Mutating a nanobody against the restriction enzyme HgiCI

The surface that this nanobody covers on HgiCI, a type II restriction enzyme from Herpetosiphon aurantiacus, has two parts. One is a strand whose backbone is available for hydrogen bonding, with a glutamate nearby. The other is a largely nonpolar helical patch beside a loop that carries a histidine and a proline. No experiments were involved: all structures and binding effects described here are computational predictions.

Target sequence: MNYQRSFEDLEFNAIKWWPQELSATVAEASVLPILISSQDLFISILKLSGTHPEQIFDVINAAQISANLFLKHLVVLADYGGEMIKRLGKEFQEIFPRMDSTLEYYMNYTFKGEQYTYIFKKLPIKGLDNSKLAIDGKAIIEIKPLSDLYRDMIMILLYGSTTEQFNLAGLEKCEIGTILGKNEIIYTYITQKYLYVSRITNGANTNSLGQIAQTYVCDILSKYLPNDYSVTRNGKILLSDLNSQDSTKTSFDILVEFADKKVGIEVSFQVTTNSTIERKAGQARDRQNRMHAHYYWIAYVIDGAGNFERSGAVRAICRYSDCTVAYSESEIAVLAAFIQEKFNA

Starting nanobody (VHH) sequence: QVQLVESGGALVQPGGSLRLSCAASGFTFSSYWMRWYRQAPGKEREWVAAISSEGTTLNYEDSVKGRFTISRDDARNTVYLQMNSLKPEDTAVYYCAAERITFFLDSGEITYYDHWGQGTQVTVSS

Co-folded model of the target and the binder:
């Protein structure tokens, strides 16, 4: 069994996205996994849409992304939440002028320094909200075609900040049209906005996702380990230094014990990038040294597309780990084999 | 066999009106942005107006804004330019153009297509 992994070996064995058996639970807690799994496609659409202001609709149709999922990406990036959408609907006729000849509403907007006029086909409508747009909860998985309503909403979210009425109904936030086709700016913009928006859209759910991930690991370990091994979440070990009065216990996400033998396990599954993996990486050398001083072992379960974007941190963990595995059942079975090998030696 | 044929160019007095037409054939008209350009004697060709393939986005050069109106009739494969309040500075040959941009998602490649008419003369003179 190969317990010491390089970054490349670990990434090759990674599932990167939520396991099948957890996907329904995760979907009930957050729309973020669906947004992350479609992010590369969303970026590609923005990169191909910089030639003229309505090119994006041809690209959306060719990409076969549902219109409601695409609109949700814009809503999240613009921080144009459900209250703003309701306000836009209520104030629409106060915000946008109407053509004398046709009585259709329109928006003057700017694309690459040139002024354009967009004629709304469906808006205004009564009761505009997230529900009518199918962008909340489980409705996000419904496949909606690119209707006139979605076209109108997308035009507002792209170009609303360039209108004369930009200071009404939060339209100043609707600036994504300014980056269309600008490849380097798109990557920077989305990376910065997704880090910010991820905190506000999933803040309450971040802890529960981490606990779901830990429970999954524990359940699989309990399948493969003998019943007389103790598998506990948030286990603590006293790791005292020589000549110290320090009695502080060290915590692990999972602790496996049998007789006087122990393996401490750290778990990290992050589909979005954040600094959590860097904190674990910064502690890895010291924690391994302290465990080895007591003839204990330390292991890591590392997965999620976001974690692998922080290759330096993951390399450091692999270096200072006795066993590093990804998140699939077969990978966690390797961790169970490592534990049994060390406990029977 | 792609063809764009402009018509409606004439001699008109200052302050007058004209309607230009451009009949298209040999390509899928509804997939193309339609544009009008003009070229005065001794000058470079300049953009005048544009209308999106869906007919929902309009764009005008600053000197014609408020005076000219572009429209399209997809059933007749025709784009129009309604020109009001004509000035001597509007004297030019007016060209119709169709443009389309295609792309390949897997390679990220973009291909540009355009088609041009032969032009129609507009003269604004007293």

Residues are numbered sequentially along each chain, not by an antibody scheme. In the starting model, the binder's CDR2 loop runs along target strand residues Q115 to I119 and gathers around target E54. Binder W33, in CDR1, lies against target H52, P53 and Y116, while CDR3 covers the helical patch. Each candidate is made from the best design so far, called the reference, and compared with it.

Candidate 1. Predicted binding after I101Y is worse than that of the reference. Binder I101, in CDR3, rests against target H52 and Q55. Tyrosine replaces its branched hydrocarbon with a longer, hydroxyl-tipped ring. The resulting complex cannot be modelled reliably, so no particular contact explains the loss. The starting design remains the reference.

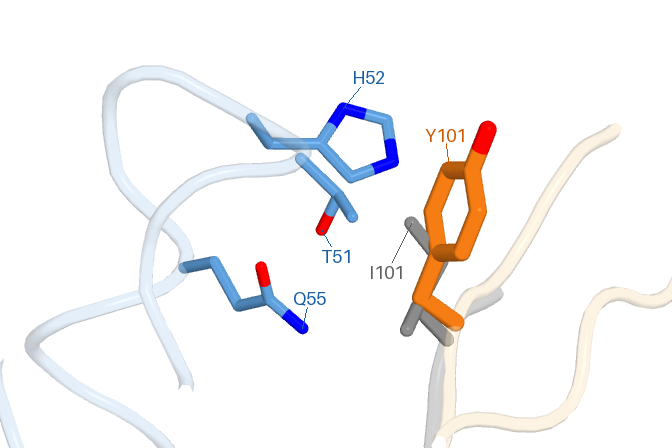
Binder mutation I101Y near target T51, H52 and Q55, with the old side chain in gray, the new one in orange and target residues in blue. Throughout, dashed lines are the polar contacts of just the one model drawn; the discussion ignores those that don't recur across predictions.

Candidate 2. With S52Y, predicted binding suffers. Binder S52, in CDR2, forms a hydrogen bond with target E54. Tyrosine also has a hydroxyl, but holds it much farther from the backbone, probably too far to make the same bond. The mutant's placement on the target is uncertain, and S52 stays.

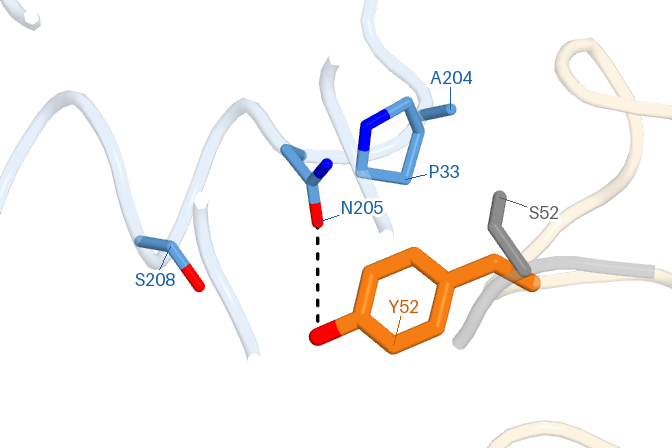
S52Y, with the old binder laid onto the new pose and target P33, A204, N205 and S208 drawn.

Candidate 3. If I101W is made, the nanobody is predicted to bind the target far better. Where isoleucine touches target H52 and Q55, tryptophan lies against H52 and T51, and binder I110 gains a contact with target T51 too. The broad indole ring plausibly covers this target loop more fully. Aromatic character alone seems insufficient, since tyrosine fares worse than isoleucine here. This candidate becomes the reference.

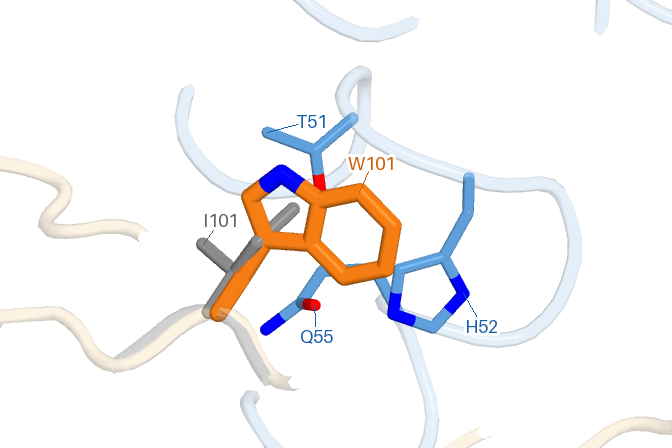
I101W beside target T51, H52 and Q55.

Candidate 4. Computed binding after W33Y is far worse than that of the reference. In the reference, binder W33 hydrogen-bonds to target H52 and nestles against H52, P53 and Y116. Tyrosine has a smaller ring and puts its hydrogen-bond donor elsewhere, so it may be unable to do both jobs. No dependable model of the mutant complex emerges, and W33 is kept.

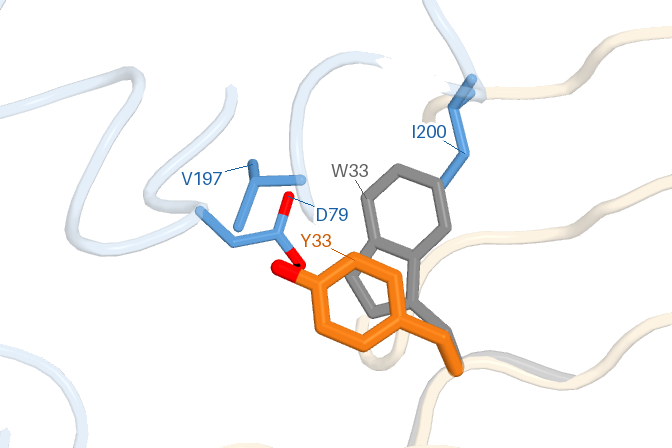
W33Y, with the old binder superimposed on the new pose and target D79, V197 and I200 drawn.

Candidate 5. In the case of I110F, modelled binding suffers badly. Binder I110, in CDR3, touches target L48 and T51, and binder W101 also contacts that threonine. A rigid phenyl ring may not fit the space available, although the mutant's position is too uncertain to show a clash. The reference keeps I110.

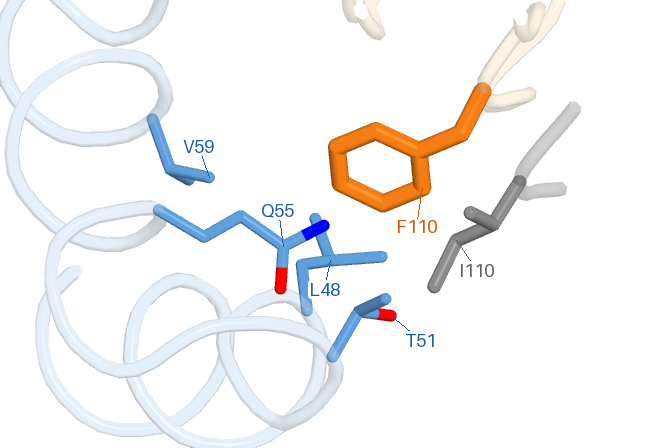
I110F with target L48, T51, Q55 and V59.

Candidate 6. Making L58S is expected to leave the nanobody binding far worse. Binder L58, in CDR2, pairs its backbone with that of target T117 and leans its side chain on target I119. Serine has the same backbone groups but little nonpolar surface, which suggests that the pairing needs support from the side chain. The mutant has no well-defined position on the target and is set aside.

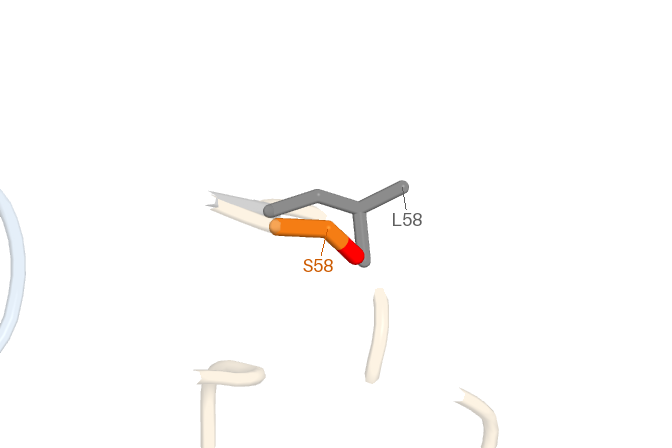
L58S, with the old binder laid onto the new pose and no target residue close enough to be drawn.

Candidate 7. After T57G/F103Y, predicted binding is far worse than that of the reference. Binder T57 hydrogen-bonds to target E54 and Y109 and touches Y116, while binder F103 sits among target L48, D58, V59 and A62 on the helical patch. Glycine removes a bonding hydroxyl from CDR2, and tyrosine brings a hydroxyl into mostly nonpolar surroundings. Either could be costly, but the two are tested together and give no trustworthy structure. Neither is carried forward.

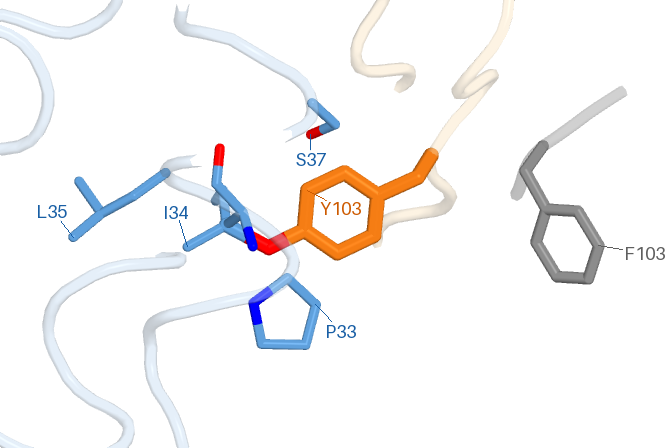
F103Y, with the old binder overlaid on the new pose and target P33, I34, L35 and S37 drawn.

Candidate 8. With T56S, computed binding falls sharply. Binder T56 hydrogen-bonds to target E54, pairs its backbone with that of target I119, and touches target Y118 and K121. Serine keeps the hydroxyl and lacks only a methyl group. That methyl probably supplies packing or holds the hydroxyl in a useful orientation, though the mutant model is too uncertain to tell. T56 stays.

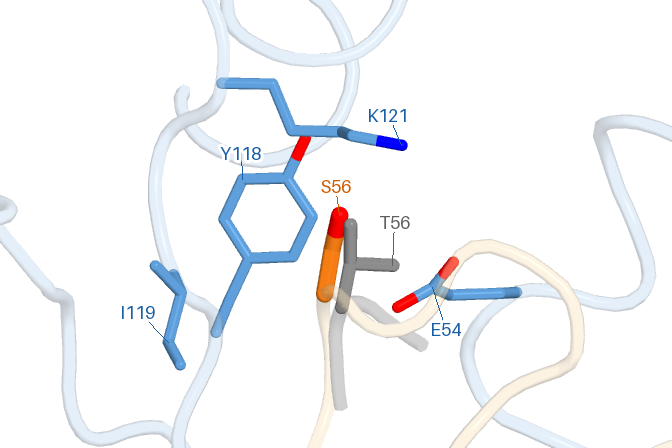
T56S among target E54, Y118, I119 and K121.

Candidate 9. If T57S/L58Y is made, the nanobody is predicted to bind better. Binder S57 keeps the hydrogen bonds to target E54 and Y109 and also bonds to that glutamate through its backbone, while giving up the contact with target Y116. Binder Y58 preserves the backbone pairing and now lies against target T117 as well as I119. Nearby, binder N59 loses its hydrogen bond to the backbone of target Q115. Wider coverage of the strand and the backbone bond to the glutamate may outweigh the losses, but neither mutation can be credited alone. Both enter the reference.

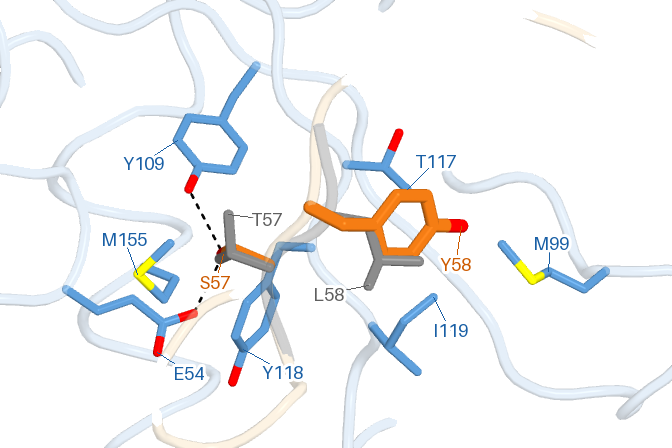
T57S/L58Y with surrounding target residues, including E54, Y109, T117 and I119.

Candidate 10. Modelled binding after S57A/Y58L is far worse than that of the reference. Alanine cannot make the side-chain hydrogen bonds of binder S57 to target E54 and Y109, and leucine offers the target strand less surface than tyrosine. Because earlier references accommodate leucine, the missing hydroxyl is the likelier cause. That remains an inference, since the mutations come together and the complex is poorly defined. S57 and Y58 are retained.

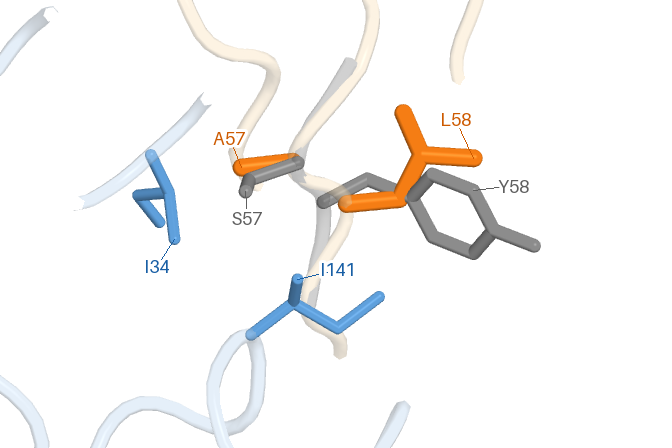
S57A/Y58L, with the old binder laid onto the new pose and target I34 and I141 drawn.

Candidate 11. With E54S/N59T, predicted binding improves. Binder E54, in CDR2, only grazes target R151 and the target's own E54, which happens to share its number. Serine in its place forms a hydrogen bond to that target glutamate, plausibly turning a repulsion between like charges into a favorable contact. Binder T59 touches target Y116, as the asparagine does, and restores the hydrogen bond to the backbone of target Q115. Either mutation or both may account for the gain, and this candidate becomes the reference.

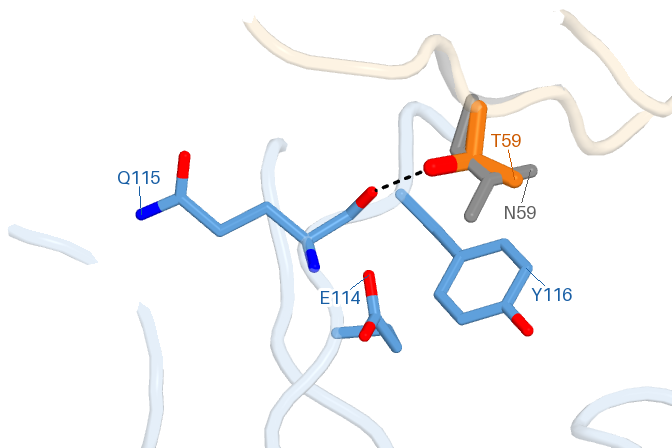
N59T beside target E114, Q115 and Y116.

Candidate 12. If W33K/F103V is introduced, the nanobody is expected to bind far worse. A flexible, charged lysine replaces the flat ring that meets target H52, P53 and Y116. Valine is probably too short to span target L48, D58, V59 and A62 as phenylalanine does. The candidate cannot be placed with any certainty, and the share of each mutation is unknown. Both aromatic residues stay.

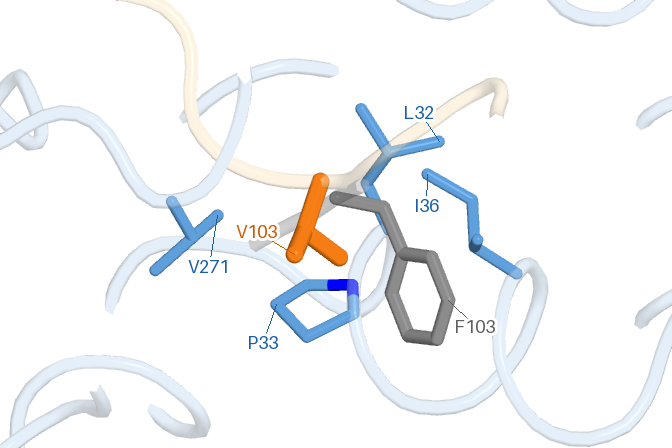
F103V, with the old binder superimposed on the new pose and target L32, P33, I36 and V271 drawn.

Candidate 13. Predicted binding after S52N/S54E is far worse than that of the reference. Both binder serines hydrogen-bond to target E54. Asparagine can donate a hydrogen bond but needs more room, and glutamate returns a negative charge to the vicinity of the target carboxylate. Together they may disrupt this close polar cluster, though there is no reliable structure to confirm it. The serines are kept.

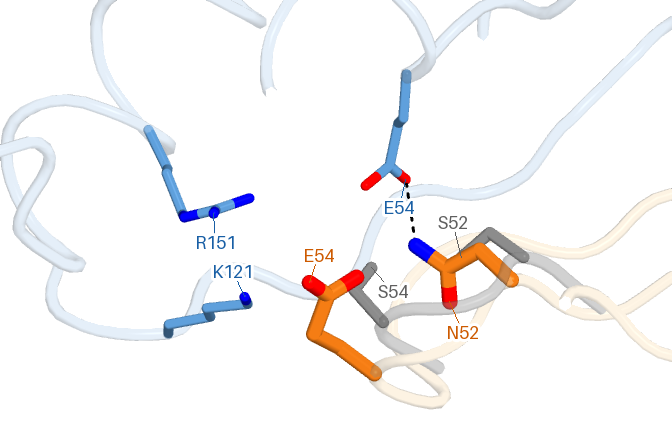
S52N/S54E near target E54, K121 and R151.

Candidate 14. As for F103L, computed binding suffers greatly. Leucine still reaches target L48 and V59 but loses the phenylalanine's contacts with D58 and A62. Other contacts disappear too: binder L105 leaves target L48, binder Y58 no longer rests against target T117, and binder S52 loses its hydrogen bond to target E54. Being hydrophobic is apparently not enough, and the full ring may help seat both CDR3 and CDR2. F103 remains.

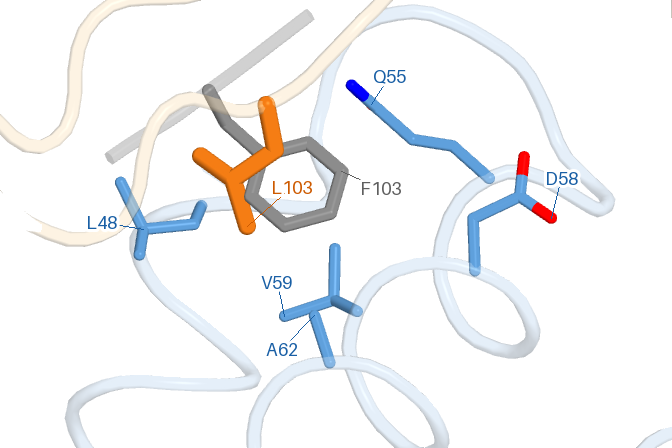
F103L against target L48, Q55, D58, V59 and A62.

Candidate 15. If S54E/I110S is made, the nanobody is predicted to bind far worse. The first mutation replaces a hydrogen-bond donor to target E54 with a like charge, and the second removes the nonpolar side chain that covers target L48 and T51. Both parts of the interface could be weakened, but the uncertain model does not separate the effects. The reference is unchanged.

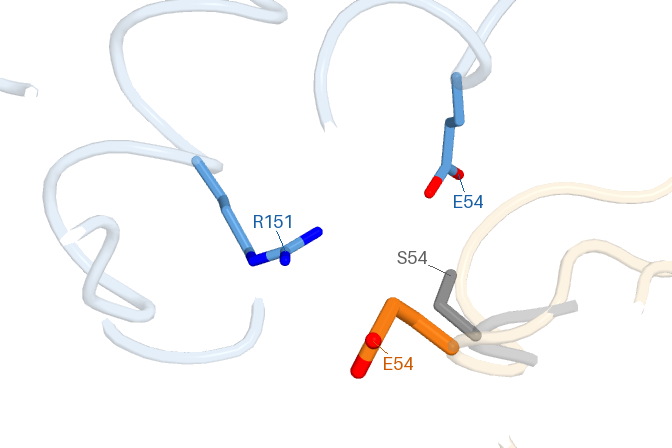
Binder mutation S54E near target E54 and R151.

The best design overall is candidate 11. It differs from the start by E54S/T57S/L58Y/N59T/I101W, is predicted to bind far better than the start, and has a confidently modelled interface.

Final sequence: QVQLVESGGALVQPGGSLRLSCAASGFTFSSYWMRWYRQAPGKEREWVAAISSSGTSYTYEDSVKGRFTISRDDARNTVYLQMNSLKPEDTAVYYCAAERWTFFLDSGEITYYDHWGQGTQVTVSS

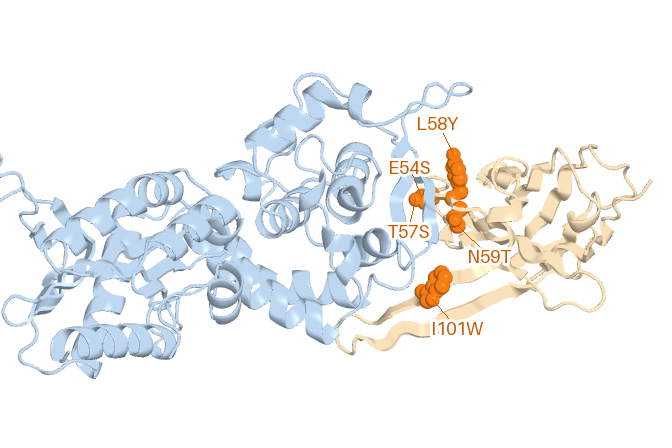
The whole final complex, with the target in pale blue, the binder in pale orange and the side chains that differ from the start as orange spheres.

The predictions favor a binder that surrounds target E54 with small hydroxyl side chains: serine at binder positions 52 and 54, threonine at 56, and serine or threonine at 57. Along the target strand, they favor backbone pairing through binder positions 56 and 58, supported by a large side chain at 58. The best design has Y58 and T59 there, each adopted as part of a pair of mutations. Its framework residue K65 also hydrogen-bonds to target Q115 but is never varied.

Over the target's loop and helical patch, the predictions favor specific shapes: tryptophan at binder positions 33 and 101, phenylalanine at 103 and isoleucine at 110, alongside the untested L105. They disfavor tyrosine at 33, 52 or 101, serine at 56 or 58, leucine at 103 and phenylalanine at 110. Paired mutations also argue, less directly, against an acidic residue at binder position 54 and against losing the hydroxyl at 57. On this surface, even a chemically similar replacement can carry a large predicted cost if its size or shape differs.